# Mutations in a minibinder against RNA polymerase subunit sigma

The target is RNA polymerase subunit sigma from Alphaproteobacteria.

Target sequence: MTEQNIRPRSESKDATLLARIGQGDMAAMKILYEAHADAVARFVRPRVRDAAEADDIVHDTMLSVWRGAAGFQGRSSVRSWILTLARNKTVDHIRKQARVTLVEADETRPDDAPDPEAVIGASQDSARLRACLDKLPERQRAAIHLAFYEEMTCAEVAVVENVPEGTIKSRIHHAKQSLMRCLSRGKLK

Starting binder sequence: DEEFARIVFEIALVLDLMGDTRSYSGLVNAYRAVKYYLENPDNPYYRRAYRLVARLFRRQGLVPEDATAEELLEKVERLMRERGIDPRRF

Predicted structure:
């Protein structure tokens, strides 16, 4: 057991902001929006090709925060709850797009051509990582993003994905193995 | 530059995934992650990159659990010099 389950002061402030938002406090909503909209965008944008649609999902997520603030029960962090809303909106959007644009998605599928990045080795490794991430199944890619890009624990990711923590541990394990294989195939010094 | 910092973080993630604390590029990139964090500690990508490199080096027993960023940088510099890599070039 760790010495203490330390949460940043911003999470305590976020819970207070949500209570104020539930009472209709627009200034509190602005503060919460400014604190969290970038993390929501970082989750949504890689999963939604059209930038305008991604922006709409970000705004719809934050609108859901406004409408749902009074119902927040504190079973998770505010950040996990907001990212849960974002994940649900993103999944709903992908499902709608699959029905409407299935044929167009096939026609617009980008070639597997390498990104023309600079010849600097660091840029090439970053491009390789991004290409390898794109090959992961969506559930594994989301788990890696939340755990590493958003620095969430497996327990927090499990809340966002609405699955048992063991499922997240398994997804991250398999994702790491796939990434290691993918990165090893093209490795240079 | 936010894109550059994101690249530094993504390279640190590659190092952590691969467990690479020994190769030429691994050491150079570990050095950059820690150095850029020390120069710009408020940048969230540099902070995340530093935390990944620190975790990797602690996990491999290369630095103590309570090593500072400065101590981690000194260790990376020492490993670079042992392999003939001049940290001043980077």
């Amino acid at each position: 057991m760790t010495e203490q389950n330390i949460r940043p002061r911003s999470e305590s402030k976020d819970a207070t902001l949500l209570a104020r938002i539930g009472q209709g406090d627009m200034a509190a909503m602005k503060i919460l929006y400014e604190a969290h909209a970038d993390a929501v965008a970082r989750f949504v944008r890689p999963r939604v090709r059209d930038a305008a649609e991604a922006d709409d999902i970000v705004h719809d997520t934050m609108l859901s925060v406004w409408r749902g603030a009074a119902g927040f029960q504190g079973r998770s962090s505010v950040r996990s709850w907001i990212l849960t809303l974002a994940r649900n909106k993103t999944v709903d959007h992908i499902r709608k797009q699959a029905r409407v644009t299935l044929v167009e998605a096939d026609e617009t599928r980008p070639d597997d051509a390498p990104d023309p990045e600079a010849v600097i080795g660091a840029s090439q490794d970053s491009a390789r990582l991004r290409a390898c991430l794109d090959k992961l199944p969506e559930r594994q890619r989301a788990a890696i993003h939340l755990a590493f890009y958003e620095e969430m624990t497996c327990a927090e990711v499990a809340v966002v994905e609405n699955v048992p923590e063991g499922t997240i541990k398994s997804r991250i394990h398999h994702a790491k193995q796939s990434l290691m294989r993918c990165l090893s195939r093209g490795k240079l010094k | 530059d936010e894109e550059f910092a994101r690249i530094v973080f993504e390279i640190a993630l590659v190092l952590d995934l691969m467990g690479d604390t020994r190769s030429y590029s691994g050491l150079v990139n570990a050095y950059r992650a820690v150095k850029y964090y020390l120069e710009n500690p408020d940048n969230p990508y540099y902070r995340r990159a530093y935390r990944l490199v620190a975790r990797l080096f602690r996990r491999q027993g290369l630095v103590p659990e309570d090593a500072t960023a400065e101590e981690l940088l000194e260790k990376v510099e020492r490993l670079m010099r042992e392999r003939g890599i001049d940290p001043r070039r980077f």

All structures and outcomes described here are model predictions, and none comes from an experiment.

1. What does R32L, in helix 2 of the binder, do to the starting design? The new design is predicted to bind much more tightly. Neither arginine nor leucine keeps a contact with the target here, but the binder shifts, adding contacts from its Phe9, Glu10 and Met18 to the target's Phe148, Ser126 and Ser184, respectively. The benefit therefore seems indirect, perhaps from a better seating of helix 1. This becomes the working design.

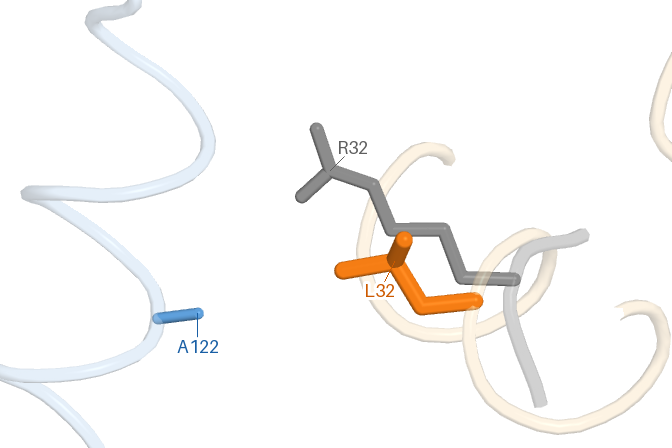
R32L is shown with target Ala122, with the old side chain in gray, the new one in orange and the target in blue. Throughout, dashed lines are the polar contacts of just the one model drawn; a bond that most other predictions lack is treated as absent in the text.

2. How does the working design respond to E3T, near the start of helix 1? The modelled interaction gets weaker. Binder Glu3 forms a salt bridge with target Arg130, which the shorter, neutral threonine cannot replace. The binder also moves, so that its Met18 leaves target Ser184 and its Asn29 loses a hydrogen bond to target Asp125. The charge pair probably helps hold the helix in position, and Glu3 stays.

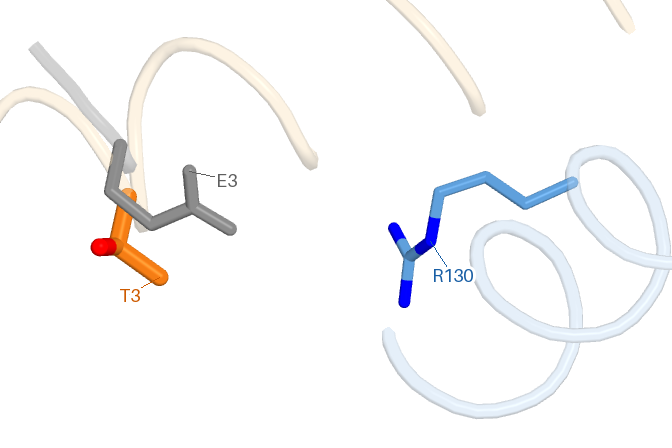
E3T is shown with target Arg130.

3. What follows from Y24W in helix 2? This design is expected to be a much weaker binder. Neither aromatic side chain has a lasting contact with the target. Elsewhere, binder Asn29 loses its hydrogen bond to target Asp125, and binder Arg55 comes near target Lys176, another positive charge. The bulkier ring may disturb the binder's own packing, although the contacts do not fully explain so large an effect. Tyr24 is retained.

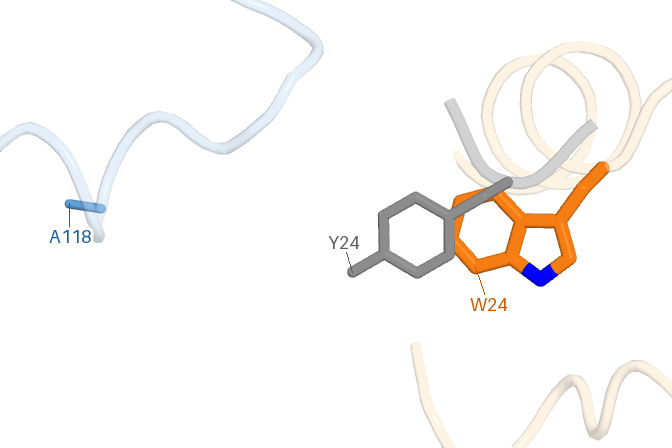
Y24W appears with target Ala118.

4. Does R89D, in the loop at the binder's C-terminus, make a difference? The design is predicted to bind more weakly. Binder Arg89 only grazes target Asp115, and aspartate gives up that contact, while binder Arg48 stops resting against target Tyr149. A positive side chain plausibly suits the neighborhood of an acidic target residue better than a negative one does. The mutation is dropped.

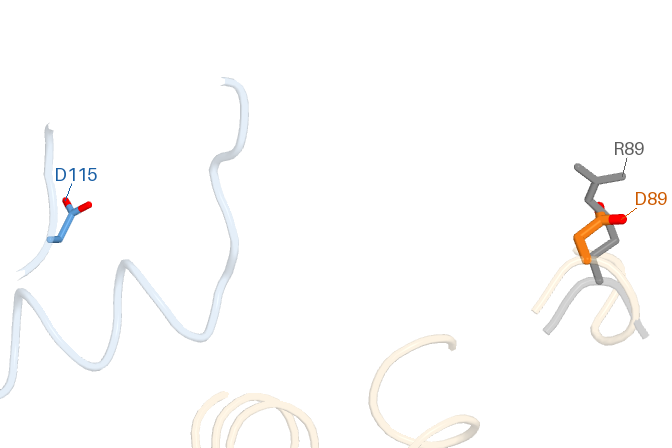
R89D is drawn with target Asp115.

5. What happens with F9V in helix 1? The modelled interaction gets much weaker. The ring of binder Phe9 lies against target Phe148 and Tyr149, whereas the valine design cannot be placed on the target with confidence. Valine is still hydrophobic, but it is probably too short to reach these aromatic rings, and its branched shape is less favorable in a helix. The working design keeps Phe9.

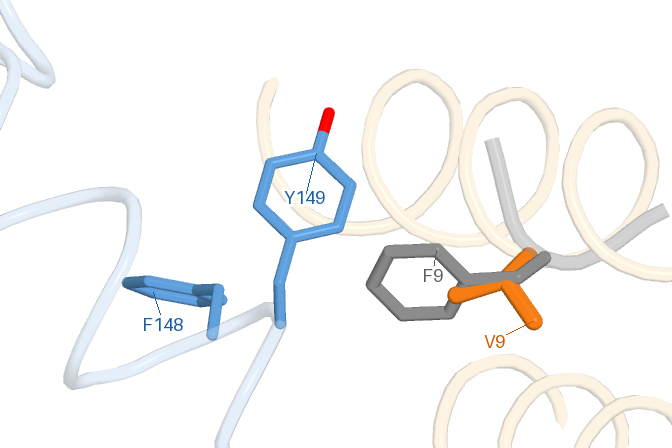
F9V is shown with target Phe148 and Tyr149.

6. How does D1S/I7Q, changing the N-terminus and helix 1 together, fare? The pair is expected to give a stronger binder. Position 1 makes no regular contact as either aspartate or serine. Binder Gln7 rests against target Ser126 as isoleucine did, and binder Ile11 picks up a contact with target Asp125. A polar amide may suit the surroundings of that serine, but neither mutation is tested alone, so neither can take the credit. Both enter the working design.

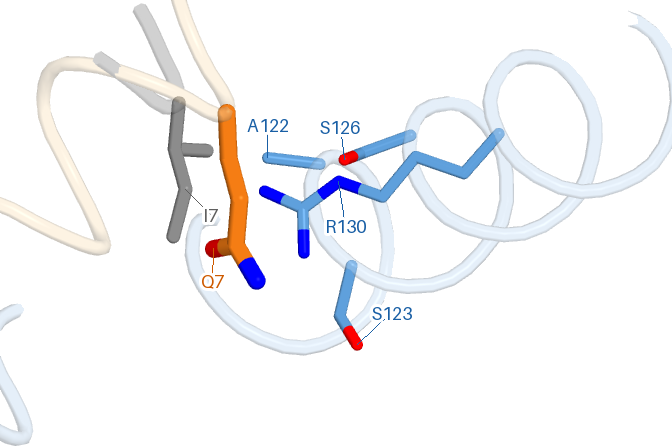
I7Q appears with target Ala122, Ser123, Ser126 and Arg130.

7. What is the effect of E10F, in the middle of helix 1? This design is predicted to bind far more weakly. Binder Glu10 forms hydrogen bonds with target Ser126 and Tyr149, makes a salt bridge with target Arg130, and fits against these residues and Leu129. With phenylalanine, no reliable bound arrangement emerges. The ring cannot supply those polar bonds and may also crowd the site, so Glu10 remains.

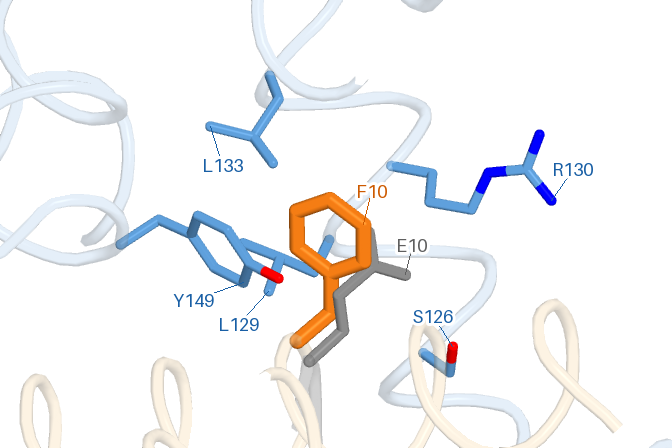
E10F is drawn with target Ser126, Leu129, Arg130, Leu133 and Tyr149.

8. Where does D16N, further along helix 1, leave the design? The modelled interaction is about the same. Binder Asp16 has only a glancing contact with target Phe148, and asparagine has no consistent partner. Binder Leu52 gains a contact with that same phenylalanine, to no clear benefit. The negative charge at position 16 seems to matter little, and the working design is unchanged.

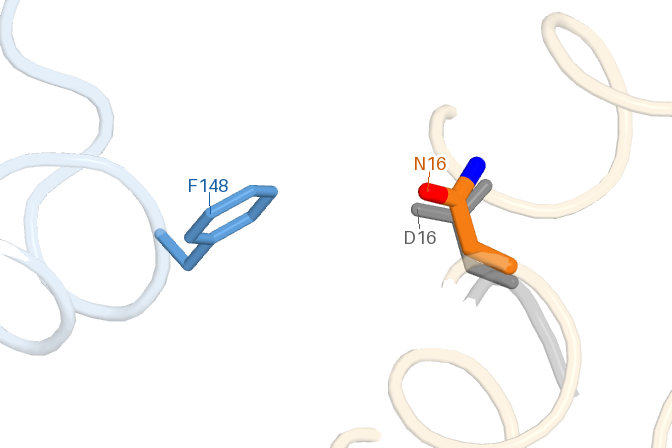
D16N is shown with target Phe148.

9. What comes of R48E in helix 3? A much weaker binder is expected. Binder Arg48 lies against target Glu151, forms a salt bridge with it, and donates a hydrogen bond to the backbone of target Tyr149. Glutamate loses these and puts a negative charge beside Glu151. Binder Arg51 also loses its salt bridge to Glu151, and binder Glu10 sits less closely against target Ser126. Repulsion in place of attraction probably outweighs a new contact between binder Leu17 and target Met180. Arg48 is kept.

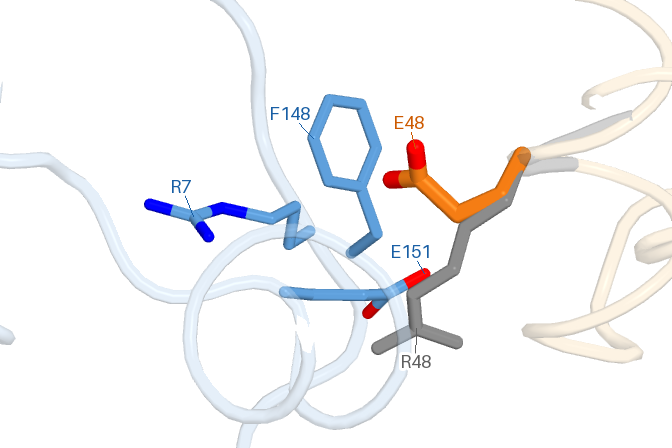
R48E is shown with the old binder laid onto the new pose, along with target Arg7, Phe148 and Glu151.

10. How does V14W in helix 1 compare with the working design? It is predicted to bind much more weakly. Binder Val14 nestles against target Leu129 and Leu183. Tryptophan keeps Leu183 but trades Leu129 for the target's charged Asp125 and Arg128, and binder Arg55 approaches the like charge of target Lys176. The large ring appears unable to fit where valine does, so reaching other residues brings no advantage. Val14 stays.

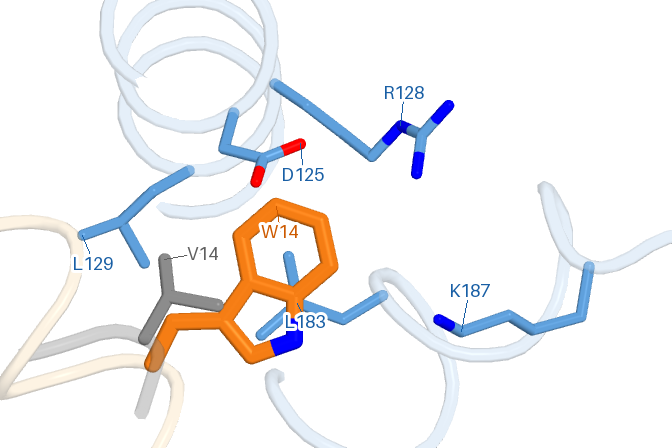
V14W appears with target Asp125, Arg128, Leu129, Leu183 and Lys187.

11. What does M18R, toward the end of helix 1, change? The modelled interaction gets weaker. Binder Met18 lies along target Leu183 and Ser184, while arginine only brushes Leu183. The binder shifts, its Asn29 loses the hydrogen bond to target Asp125, and its Arg55 nears target Lys176. A flexible nonpolar side chain seems to cover this patch better than a charged one, and the mutation is set aside.

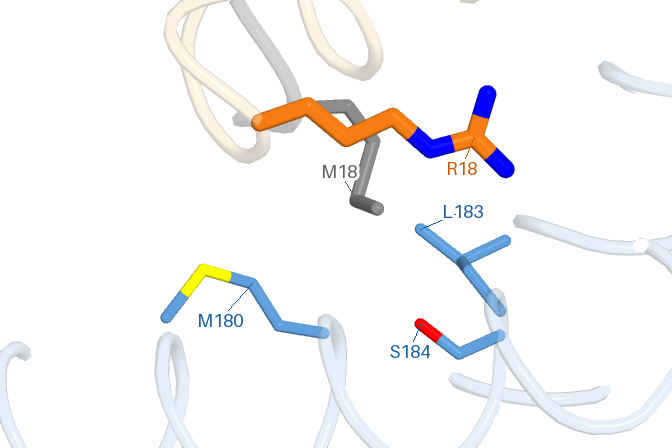
M18R is drawn with target Met180, Leu183 and Ser184.

12. Does Y45L in helix 3 alter the prediction? The design is expected to bind about as tightly as before. Binder Tyr45 makes only marginal contact with target Arg42 and Tyr149, and leucine holds on to neither. Binder Phe9 also loses its contact with target Phe148, at no evident cost. Position 45 appears peripheral to the interface, and the working design keeps its tyrosine.

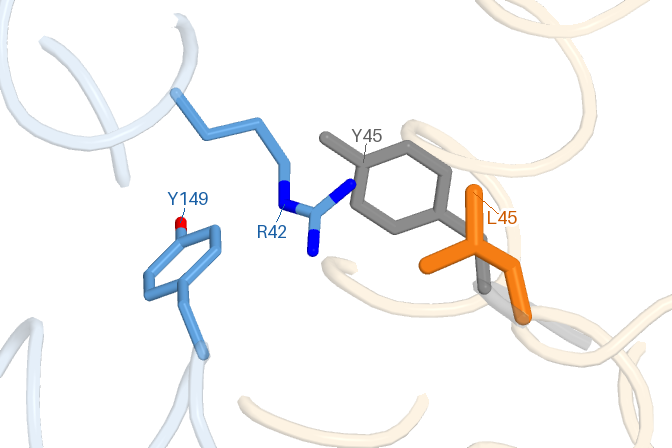
Y45L is shown with target Arg42 and Tyr149.

13. What results from E10G in helix 1? The modelled interaction becomes far weaker. Glycine removes the side chain that bonds to target Ser126, Arg130 and Tyr149, and the binder's position on the target becomes uncertain. Glycine may also loosen the helix. Since both a large ring and the smallest residue fare badly here, the missing glutamate interactions are a likelier common cause than crowding. Glu10 is retained.

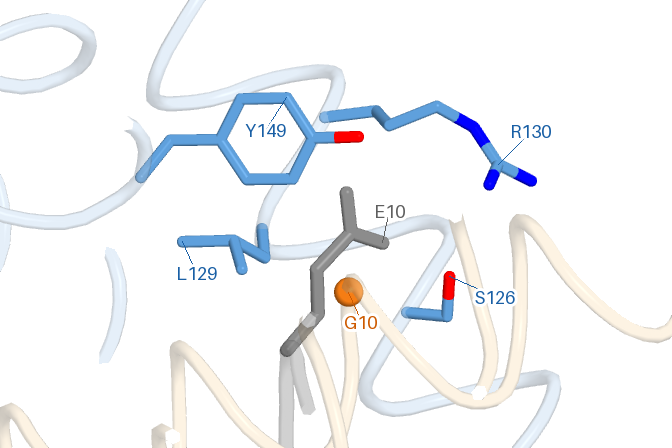
E10G appears with target Ser126, Leu129, Arg130 and Tyr149.

14. What does V28R in helix 2 do? The design is predicted to bind more tightly. Binder Val28 has no regular partner on the target, whereas arginine reaches target Gly121 and forms a salt bridge with Asp125. Binder Leu52 also meets target Phe148, though the same contact accompanies D16N without a gain. The likelier explanation is that a long, positive side chain extends the interface to an acidic residue. V28R joins the working design.

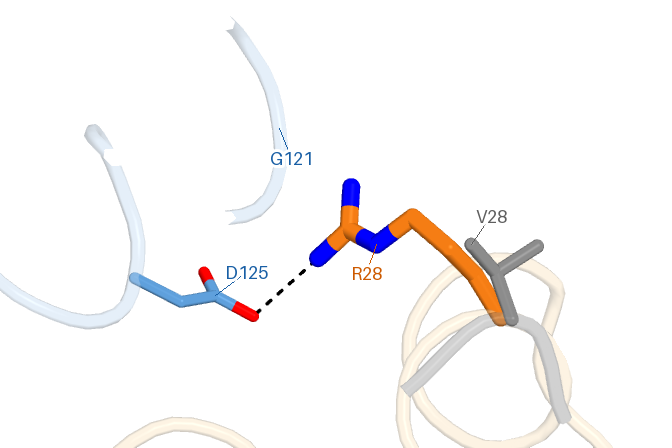
V28R is drawn with target Gly121 and Asp125.

15. How does F9V in helix 1 behave in the present working design? It is expected to make a weaker binder. Binder Val9 fails to keep the contacts that phenylalanine makes with target Phe148 and Tyr149, again suggesting too short a reach. The penalty is smaller than in design 5, and this time the binder can still be placed. D1S/I7Q and V28R, added since then, may cushion the loss, but their shares cannot be separated. Phe9 stays.

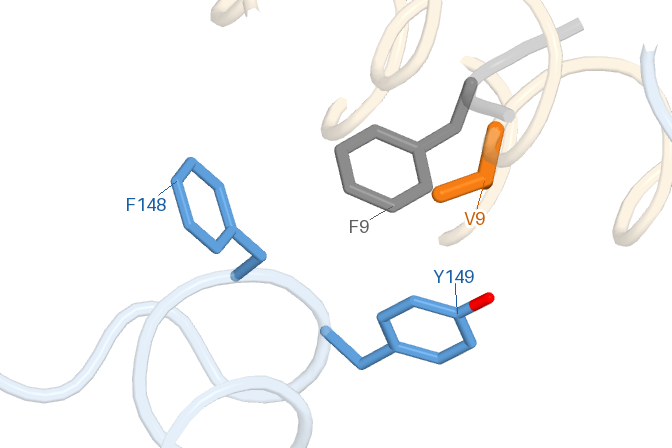
F9V appears with target Phe148 and Tyr149.

16. What is the outcome of L17K in helix 1? The design is predicted to bind much more weakly. Binder Leu17 sits against target Lys176 and Leu179, and the lysine design has no dependable placement on the target. Leucine can cover both Leu179 and the hydrocarbon part of Lys176. Lysine would probably bring a charge into that nonpolar contact, close to another positive group. The mutation is not carried forward.

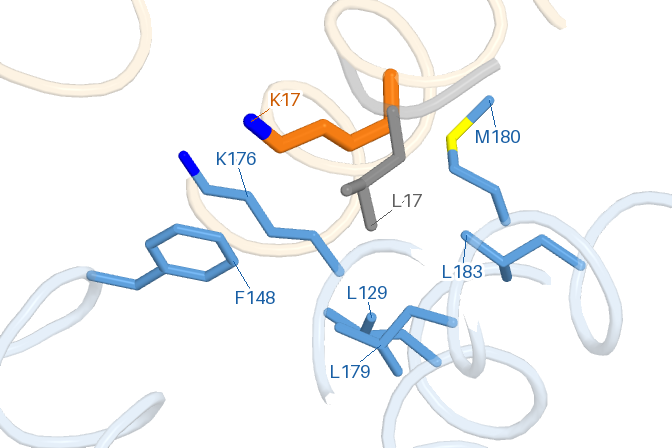
L17K is shown with target Leu129, Phe148, Lys176, Leu179, Met180 and Leu183.

17. How does the design fare with E10Q in helix 1? The modelled interaction gets much weaker. Binder Gln10 fits against the same target residues as glutamate and forms hydrogen bonds with Ser126, Arg130 and Tyr149. However, the salt bridge to target Arg130 is gone, as is the one from binder Glu3. Because glutamine nearly preserves the shape, this points to the negative charge as the key feature, consistent with E10F and E10G. Glu10 is kept.

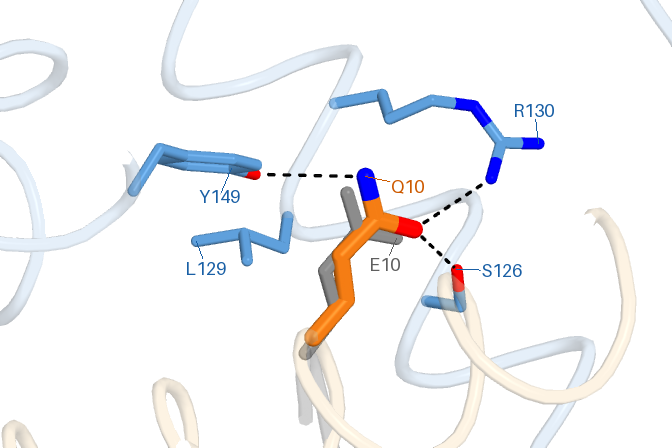
E10Q is drawn with target Ser126, Leu129, Arg130 and Tyr149.

The best design overall is design 14, which carries D1S/I7Q/V28R/R32L and is predicted to bind much more tightly than the starting design, with a confidently modelled interface.

Final binder sequence: SEEFARQVFEIALVLDLMGDTRSYSGLRNAYLAVKYYLENPDNPYYRRAYRLVARLFRRQGLVPEDATAEELLEKVERLMRERGIDPRRF

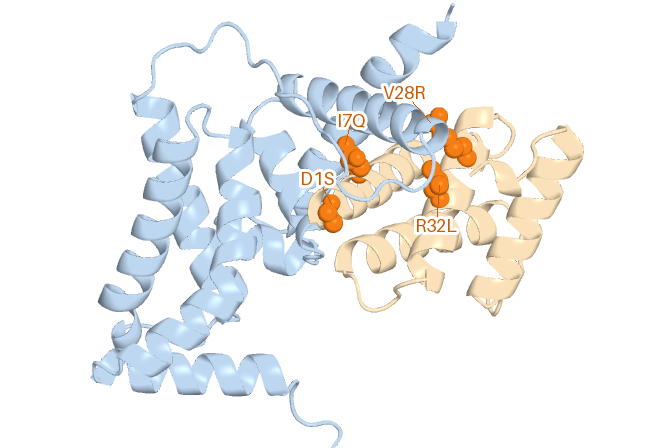
The whole final complex is shown with the target in pale blue, the binder in pale orange and the side chains that differ from the start as orange spheres.

Against this target, the predictions favor a binder whose helix 1 carries most of the interface. Position 10 calls for glutamate, which pairs with target Arg130 and hydrogen bonds to Ser126 and Tyr149, supported by another glutamate at binder position 3. Nearby, the preference is for nonpolar side chains of matching size: an aromatic ring at 9 for target Phe148 and Tyr149, compact valine at 14 for Leu129 and Leu183, leucine at 17 for Lys176 and Leu179, and methionine at 18 for the surface around Leu183.

On the other helices, the predictions favor positive charges facing the target's acidic residues, with binder Arg28 at target Asp125 and binder Arg48 and Arg51 at target Glu151, although Arg51 is never varied. Positions with little or no direct contact also count: the binder does better with leucine than arginine at 32, tyrosine than tryptophan at 24, and arginine than aspartate at 89. The changes they disfavor at the interface are removing the charge at 3 or 10, reversing it at 48, shrinking the side chain at 9, adding a bulky ring at 14, and placing a positive charge at 17 or 18.